How can a small protein hold on to a helical surface where greasy leucines and methionines lie among charged lysines and arginine? It has to cover the nonpolar patches without stranding polar groups away from water. The surface here belongs to a cyclic nucleotide-binding domain-containing protein from Pontibacter, and the binder is a helical miniprotein of 81 residues.

Target sequence: MSVRDFIKRGMIEGESETLDRGSCIFRQGEEVSFFYLVTQGRVALTDYTTGKDEQAVAPPDYLLGITDLLHDTYSFTAYTLEHTELIRIKREAIKKALHENPMLRLYLLKMMSWEASLTNTAFE

Starting binder: MSSLKEAYDFIAKLIKEAIKKGKSSKETVEEVIKKLEKLSGDPIDEDIIKDLVEPLAELLKKNKDKLIQILAILLVVAQDS

This is the structural model for those sequences.
């Protein structure tokens, strides 16, 4: 059962947002407050500490920022590559849902392991 | 020490010990998942483990630290009250 399914069932509260191409969703070094589910469009993740402008494109339905769930600040900057629709979810709502729902933990493990097998960039 | 760091170090040790015993990437991942199931109380049965082993073994080969980080996050979240 996915994050989108949890939102549809009212188990996770989320707020819809729409952003134009080239919009910043969050910046590396900013305080982690939200995670973002990409429902339509394309988002790039960039780690500026590598000295290269390397980008990874988030897969469909990826929860942006999730690898920083237990960190103080975002490890990457997220930018839209086109018109993008997002669901913004509070960090604490995701933490609570993951704590309470083993099936959501398995979904994220599967998604994150599949996503990582497709990328080999330095910021991973 | 944070609990995330402790979880990371614990999982890294499990992987190191399995590799030292000559286990394959798939065997290592399977052993680690089963160990984490017992600690976290996650309902990961054999059918679910079969679905996870291939992608996680590939991740172990390509980016061990990323795999450990993912597993550590999920372990901490599962145990945090």
């Amino acid at each position: 059962m996915s994050v989108r399914d949890f939102i549809k069932r009212g188990m996770i509260e989320g707020e819809s947002e729409t952003l134009d191409r080239g919009s910043c969703i969050f910046r590396q070094g900013e305080e982690v407050s939200f995670f973002y589910l990409v429902t339509q469009g394309r988002v790039a993740l960039t780690d500026y500490t590598t000295g290269k402008d390397e980008q990874a494109v988030a897969p469909p339905d990826y929860l942006l920022g999730i690898t920083d769930l237990l960190h103080d600040t975002y490890s990457f900057t997220a930018y839209t590559l086109e018109h993008t629709e997002l669901i913004r979810i509070k960090r604490e709502a995701i933490k609570k849902a993951l704590h309470e729902n083993p099936m959501l933990r398995l979904y994220l493990l599967k998604m994150m392991s599949w996503e990582a097998s497709l990328t080999n960039t330095a910021f991973e | 020490m944070s609990s995330l760091k402790e979880a990371y170090d614990f999982i890294a040790k499990l992987i190191k010990e399995a590799i030292k015993k000559g286990k394959s990437s798939k065997e290592t991942v399977e052993e680690v998942i089963k160990k984490l199931e017992k600690l976290s109380g996650d309902p990961i049965d054999e059918d679910i483990i079969k679905d996870l082993v291939e992608p996680l073994a590939e991740l172990l080969k390509k980016n061990k630290d990323k795999l450990i980080q993912i597993l550590a996050i999920l372990l901490v979240v599962a145990q945090d009250s």

All structures and effects on binding here are computational judgments of a modelled interface, not measurements. Every swap is in the binder, and the residues it touches are the target's. The starting binder is the first running best.

## Positions 55, 71 and 74

Could tyrosines in place of Pro55 and Leu71, with aspartate in place of Leu74, cost the binder some predicted grip? Pro55 grazes Ser113, both leucines rest on Leu109, and Leu74 also meets Arg105.

Yes, the predicted grip loosens sharply. The mutant has no reliable pose to inspect, though added bulk and charge beside Leu109 are plausible causes.

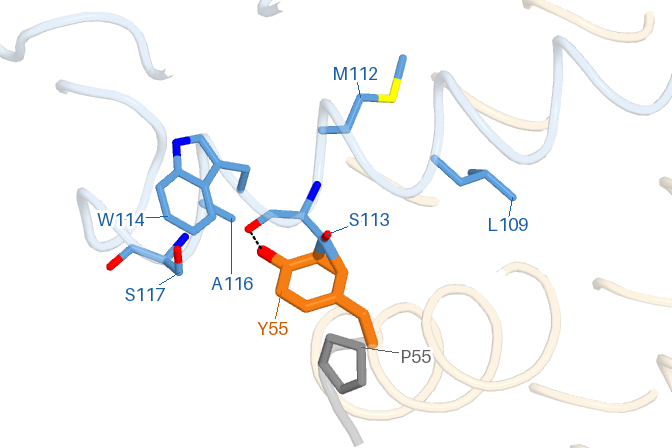
Tyrosine in place of Pro55 near target Ser113 and Trp114, with the old side chain gray, the new one orange and target residues blue. Each close-up shows one of several predicted models, with close polar atoms joined by dashes; the description keeps to bonds found in a majority of the models.

## Positions 43, 62 and 74

Can I order phenylalanine in place of Pro43, asparagine in place of Lys62 and glutamate in place of Leu74 without expecting to lose binding? The first two brush Pro102 and Ser117 respectively, while Leu74 lies against Arg105 and Leu109.

No, predicted binding drops. Phe43 and Asn62 find no lasting partner. Glu74 keeps both neighbours, but a carboxylate probably suits Leu109 poorly.

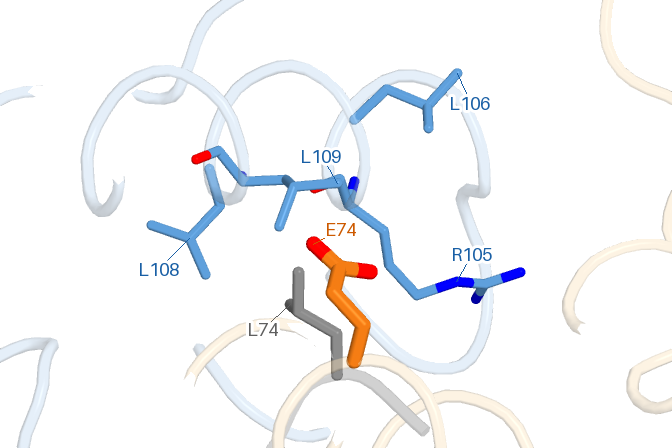
Glutamate in place of Leu74, with target Arg105 and Leu109.

## Position 77

Does methionine in place of Val77 reduce predicted affinity? This fourth-helix valine touches Leu98 and His99, and its backbone hydrogen-bonds to His99.

Yes, predicted affinity falls. Met77 keeps those contacts and adds Leu69 and Lys95, while binder Leu59 loses Ser113. The longer chain may shift how the binder sits.

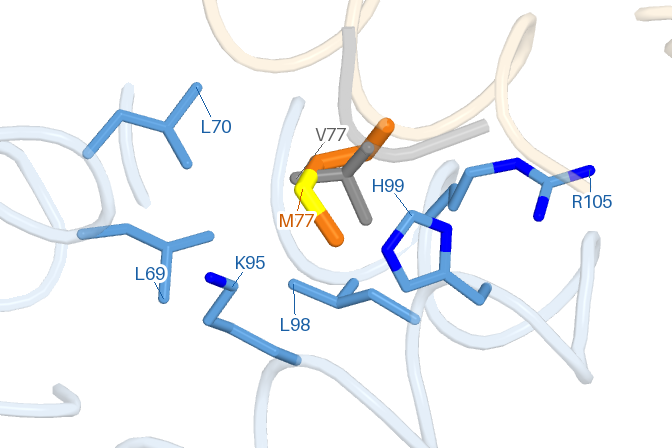
Methionine in place of Val77, with target Leu69, Lys95, Leu98 and His99.

## Positions 55, 74 and 79

Good or bad for predicted binding: valine in place of Pro55, and isoleucines in place of Leu74 and Gln79? Pro55 skims Ser113, Leu74 contacts Arg105 and Leu109, and Gln79 has no regular partner.

Very good, by the prediction, and this mutant becomes the running best. Val55 meets Lys110, Ser113 and Trp114, Ile74 adds Met112, and Ile79 stays clear. Wider nonpolar coverage and removing a proline from the third helix may both help, but no single swap can take the credit.

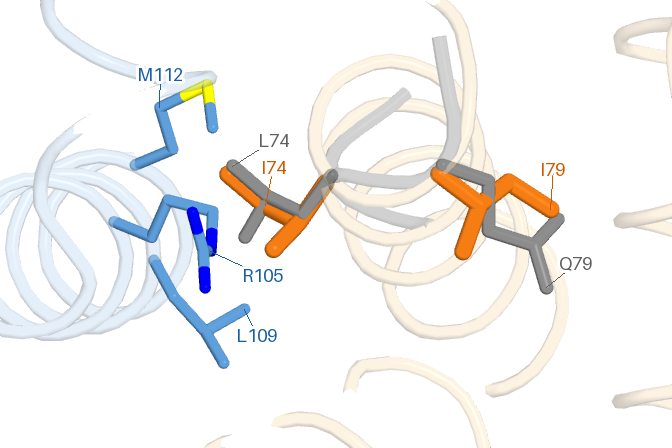
Isoleucines in place of Leu74 and Gln79, with target Arg105, Leu109 and Met112.

## Positions 40 and 70

Is the binder predicted to be worse than the running best with glycine in place of Ser40 and leucine in place of Ile70? Ser40 has no consistent contact, and Ile70 sits against Met112.

Yes, it is predicted to bind far worse. Gly40 stays off the target and the new leucine still meets Met112, but binder Val55 loses Trp114 and binder Ile73 exchanges Thr67 for Met112. Glycine may loosen the second helix, or leucine's shape may disturb the fit.

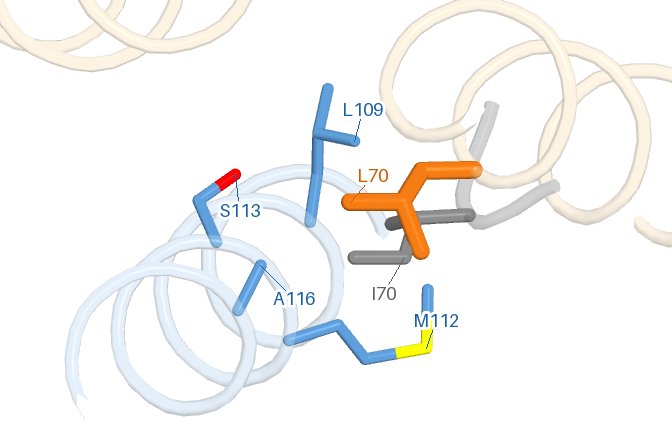
Leucine in place of Ile70, with target Leu109 and Met112.

## Position 37

Could methionine in place of Glu37 cost some predicted grip? This second-helix glutamate makes no lasting contact with the target.

No, the predicted grip tightens greatly, making this the running best. Met37 only grazes Leu106. Binder Asn63, Lys66 and Ile70 gain Asn120, Thr119 and Ser113 respectively, while binder Ile44 and Val55 lose contacts. Removing a charge near Leu106 may help, but the contacts hardly explain so large a gain.

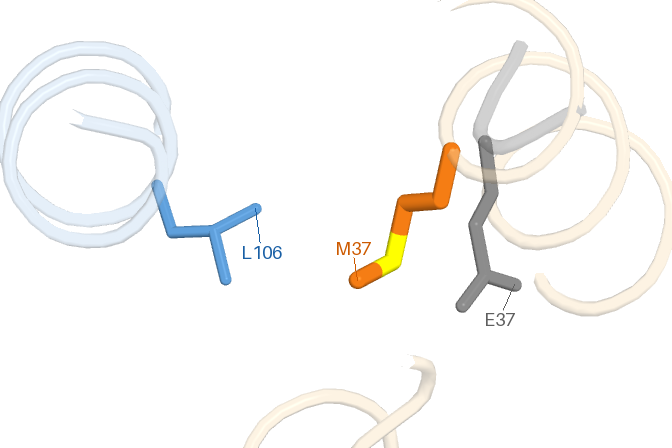
Methionine in place of Glu37, with target Leu106.

## Position 59

Can I order tyrosine in place of Leu59 without expecting weaker binding? This third-helix leucine covers Ser113 and Ala116.

No, binding is expected to drop. Tyr59 adds Ser117 and binder Lys66 forms a salt bridge with Glu115, but binder Ile70 leaves Leu109. The ring may be too bulky for such close packing against small residues.

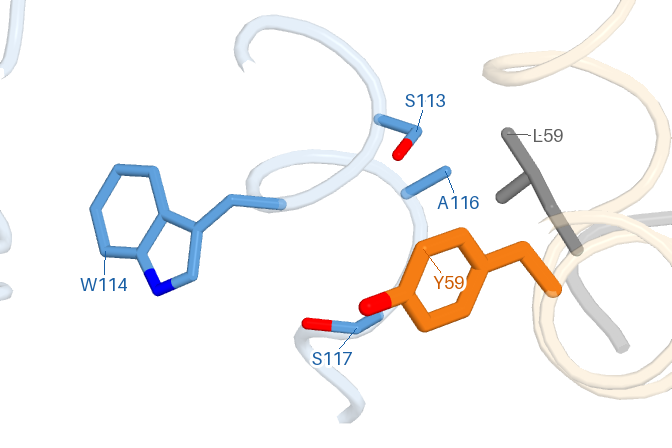
Tyrosine in place of Leu59, with target Ser113, Ala116 and Ser117.

## Positions 52, 71 and 81

Do glutamine in place of Leu52, tryptophan in place of Leu71 and tyrosine in place of Ser81 reduce predicted affinity? Leu52 spans Leu106, Leu109 and Lys110, Leu71 meets Leu109, and Ser81 touches His99.

Yes, predicted affinity falls steeply. Trp71 keeps Leu109 and Tyr81 adds Lys95 and Lys96, but Gln52 loses Leu109 and only brushes its other partners. A polar amide over this greasy patch is a likely contributor.

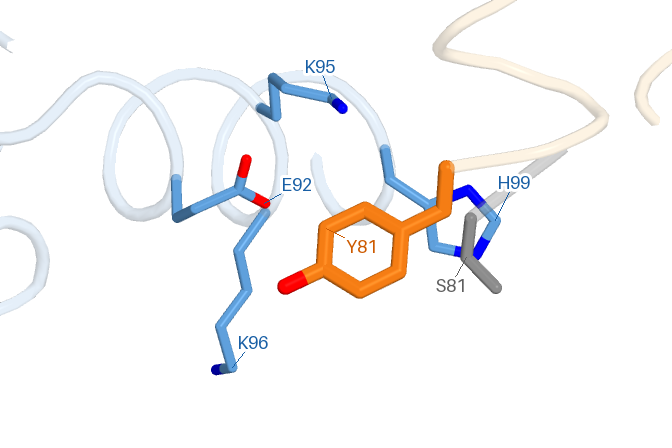
Tyrosine in place of Ser81, with target Lys95, Lys96 and His99.

## Position 52

Good or bad for predicted binding: phenylalanine alone in place of Leu52, the third-helix residue lying across Leu106, Leu109 and Lys110?

Very bad, in the prediction. Phe52 keeps Leu106 and Lys110 but misses Leu109, and binder Asn63, Lys66 and Ile70 each lose a contact. Being nonpolar seems insufficient here without leucine's shape.

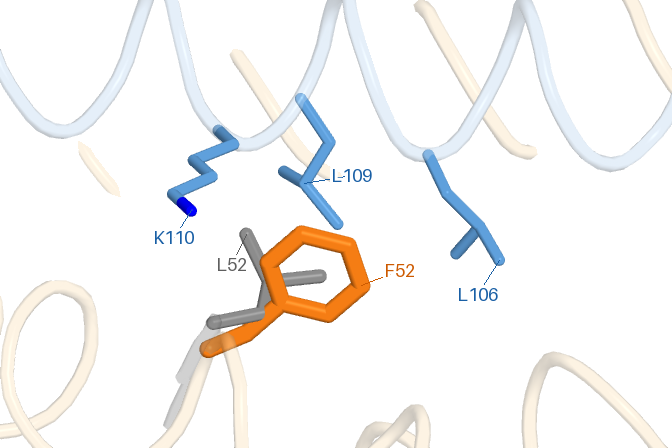
Phenylalanine in place of Leu52, with target Leu106, Leu109 and Lys110.

## Positions 37, 52 and 79

Is predicted binding worse than the running best's with arginine in place of Met37, isoleucine in place of Leu52 and valine in place of Ile79? Met37 skims Leu106, Leu52 covers Leu106, Leu109 and Lys110, and Ile79 brushes His99.

Yes, it is predicted to bind worse. Arg37 and Val79 lose touch with the target. Ile52 misses Leu109, as glutamine and phenylalanine do, again suggesting that shape matters, though the other swaps may share the blame.

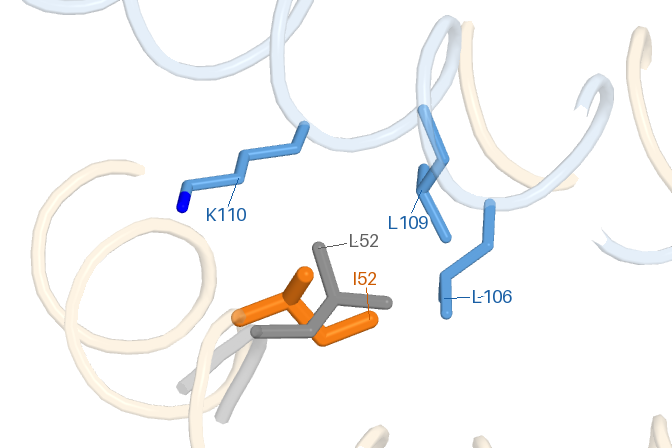
Isoleucine in place of Leu52, with target Leu106, Leu109 and Lys110.

## Positions 63 and 81

Could leucines in place of Asn63 and Ser81 cost some predicted grip? Both are loop residues, with Asn63 hydrogen-bonded to Asn120 and Ser81 against His99.

Yes, the predicted grip loosens greatly. Leu63 still touches Asn120 but loses the hydrogen bond, and Leu81 adds Lys95. These polar margins probably offer greasy side chains little.

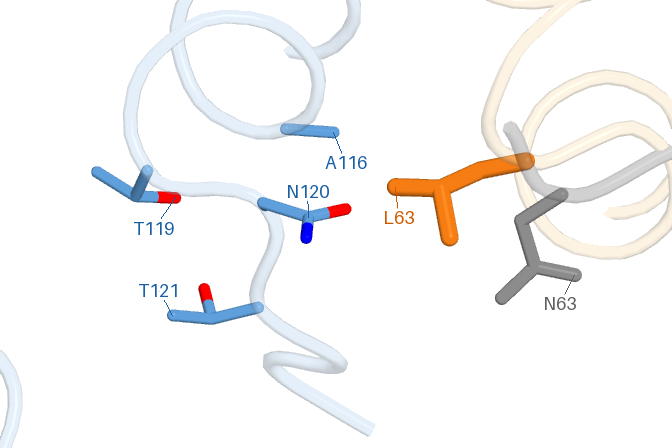
Leucine in place of Asn63, with target Thr119 and Asn120.

## Positions 62, 73 and 78

Can I order phenylalanine in place of Lys62, lysine in place of Ile73 and glycine in place of Ala78 and expect binding to hold? Lys62 grazes Asn120, and Ile73 covers the target's Leu69 and Leu70. Ala78 meets Arg105, and its backbone hydrogen-bonds to His99.

No, predicted binding drops sharply. Phe62 finds no partner, Lys73 hydrogen-bonds to the Thr67 backbone but leaves Leu69, and Gly78 loses the bond to His99. Lost nonpolar cover and a floppier helix end may both contribute.

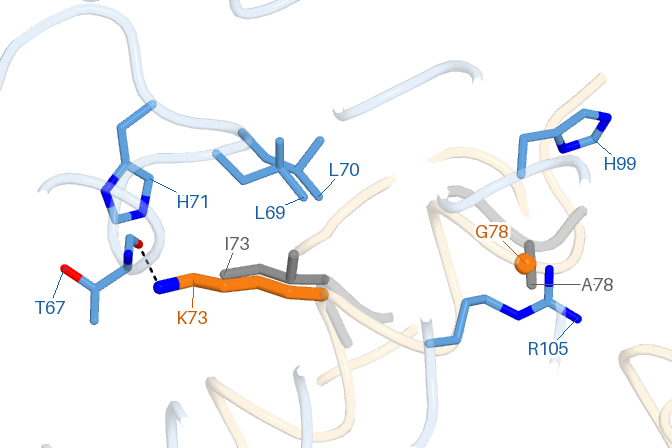
Lysine in place of Ile73 and glycine in place of Ala78, with target Thr67, Leu69, Leu70 and His99.

## Positions 40, 74 and 78

Do asparagine in place of Ser40, methionine in place of Ile74 and lysine in place of Ala78 reduce predicted affinity? Ser40 brushes Arg105, Ile74 touches Arg105, Leu109 and Met112, and Ala78 contacts Arg105 and hydrogen-bonds to His99.

Yes, predicted affinity decreases greatly. All three positions keep their partners, so the contacts explain little. Lysine's positive charge beside Arg105 is one suspect.

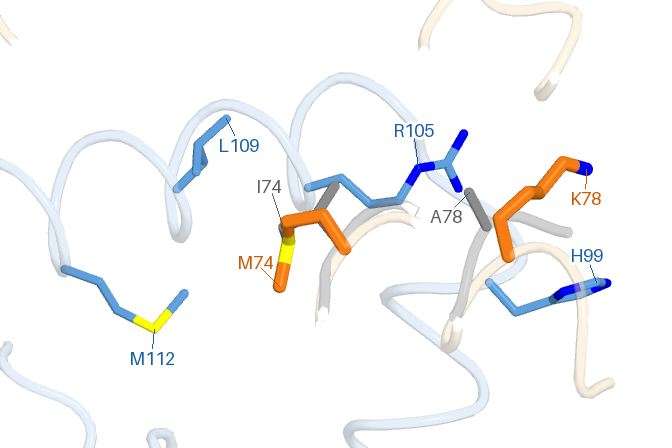
Methionine in place of Ile74 and lysine in place of Ala78, with target His99, Arg105, Leu109 and Met112.

## Positions 45 and 53

Good or bad for predicted binding: proline in place of Asp45 and alanine in place of Val53? Neither the loop aspartate nor the third-helix valine has a regular target partner.

Good, by the prediction, and this mutant is now the running best. Pro45 settles against Met103 and Leu106 while Ala53 stays clear, and binder Asn63 and Lys66 lose Asn120 and Thr119. A nonpolar ring replacing a charge beside this greasy pair plausibly helps, though neither swap is tested alone.

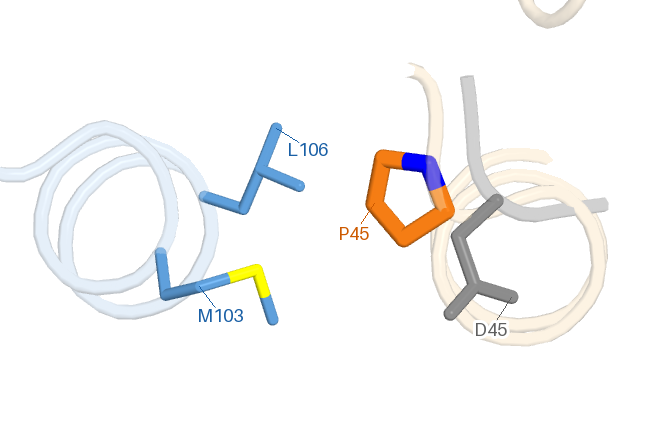
Proline in place of Asp45, with target Met103 and Leu106.

## Positions 55 and 81

Is predicted binding worse than the running best's with isoleucine in place of Val55 and proline in place of Ser81? Val55 now only skims Lys110 and Ser113, and Ser81 brushes His99.

No, it is predicted to bind about the same, and the running best stays. Ile55 leans on Lys110 and Pro81 grazes His99, so both positions look peripheral.

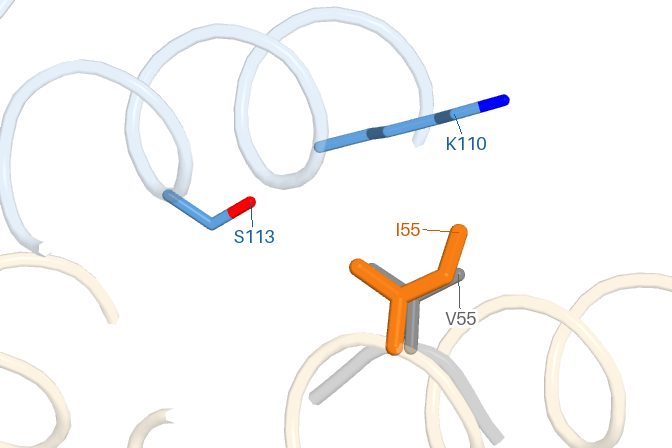
Isoleucine in place of Val55, with target Lys110 and Ser113.

## Position 59 with isoleucine

Could isoleucine in place of Leu59, which covers Ser113 and Ala116, cost some predicted grip?

No, the predicted grip stays about as before, and the swap is not kept. Ile59 adds Ser117, and binder Asn63 hydrogen-bonds to the Ala116 backbone. Unlike tyrosine, isoleucine matches leucine's size, which probably preserves the fit.

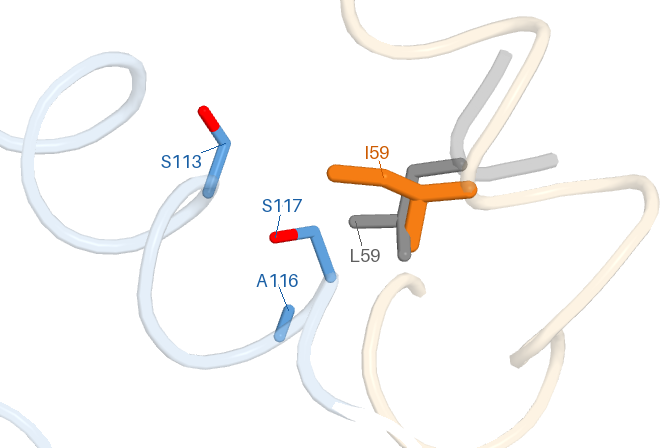
Isoleucine in place of Leu59, with target Ser113, Ala116 and Ser117.

## Position 78

Can I order proline in place of Ala78 without expecting a loss of binding? This alanine touches Arg105 and hydrogen-bonds to His99 through its backbone.

No, predicted binding falls steeply. Pro78 has no lasting contact, and binder Val77 loses both Lys95 and its own bond to His99. Proline probably distorts the end of the fourth helix.

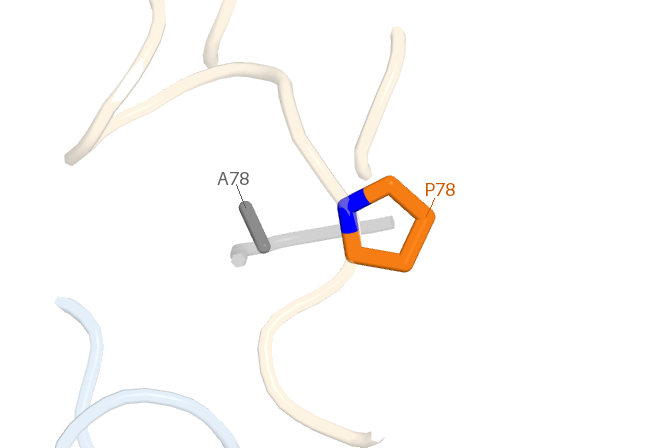
Proline in place of Ala78, with the old binder laid onto the new pose and no target residue close enough to draw.

## Position 55

Does tyrosine in place of Val55, which lightly touches Lys110 and Ser113, reduce predicted affinity?

No, predicted affinity holds about steady, and valine stays. Tyr55 rests on Lys110, apparently with room to spare. This suggests that the first mutant suffers mainly from its other swaps, although the surrounding sequence differs.

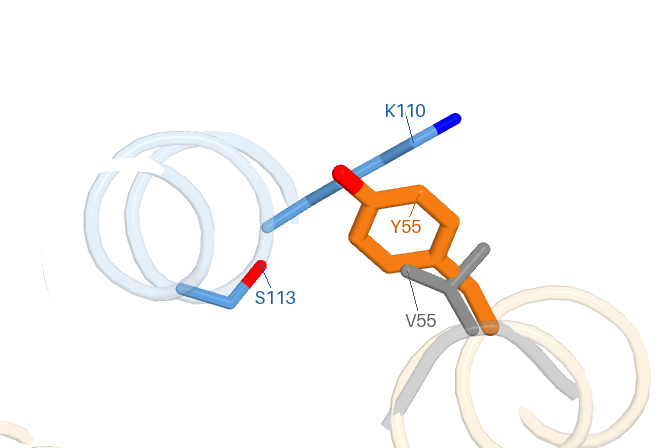
Tyrosine in place of Val55, with target Lys110 and Ser113.

## Positions 59 and 66

Good or bad for predicted binding: phenylalanine in place of Leu59 and threonine in place of Lys66? Leu59 lies on Ser113 and Ala116, and Lys66 grazes Ala116.

Very bad, in the prediction. Both positions keep their partners, but binder Ile70, Ile74 and Val77 lose Ser113, Leu109 and Lys95 respectively. A ring at 59 may again unsettle the neighbouring helix, though threonine could contribute.

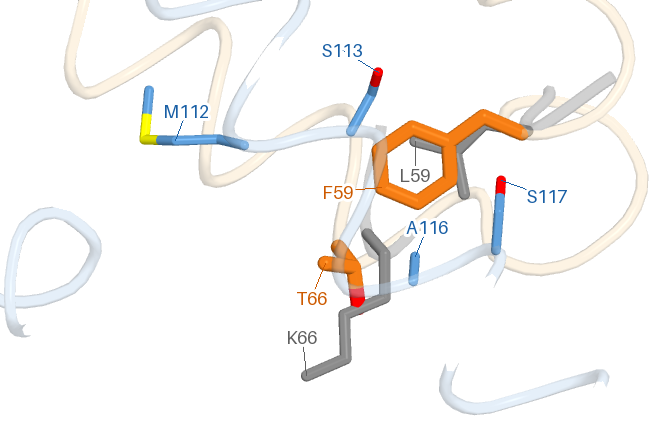
Phenylalanine in place of Leu59 and threonine in place of Lys66, with target Ser113 and Ala116.

## What the target asks for

The overall best carries Met37, Pro45, Ala53, Val55, Ile74 and Ile79. It has a confidently modelled interface and is predicted to bind far better than the start.

Final binder: MSSLKEAYDFIAKLIKEAIKKGKSSKETVEEVIKKLMKLSGDPIPEDIIKDLAEVLAELLKKNKDKLIQILAIILVVAIDS

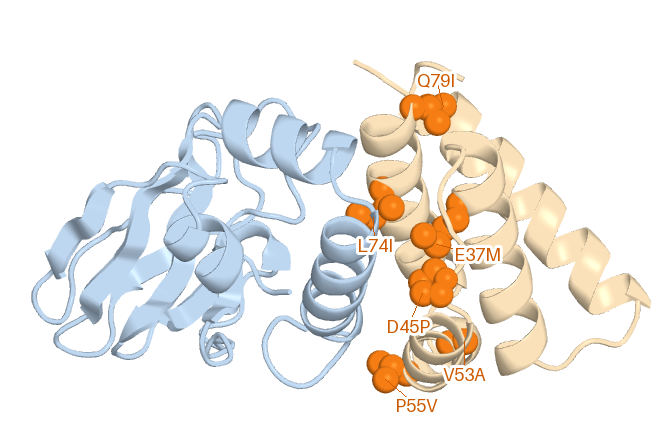
The whole final complex, with the target pale blue, the binder pale orange and side chains that differ from the start as orange spheres.

The predictions favor medium-sized aliphatic side chains along the target helix bearing Leu106, Leu109 and Met112. Binder Leu52, Leu56, Ile70, Leu71 and Ile74 converge on Leu109, and every mutant replacing Leu52 fares worse. Position 59 takes leucine or isoleucine, while 55 tolerates even tyrosine. Met37 and Pro45 extend the nonpolar cover around Leu106, and binder Ile73 covers the target's Leu69 and Leu70.

The modelled polar anchors are a salt bridge from binder Asp42 to Arg105 and backbone hydrogen bonds from binder Val77, Ala78 and Asp80 to His99, where compact valine and alanine are favored. The predictions argue against rings at 52 or 59, methionine at 77 and proline at 78. Less certainly, because these swaps come with others, they discourage charge at 73, 74 or 78 and glycine at 40 or 78. Extra contacts alone do not ensure better predicted binding, and the favored designs keep the central nonpolar fit intact.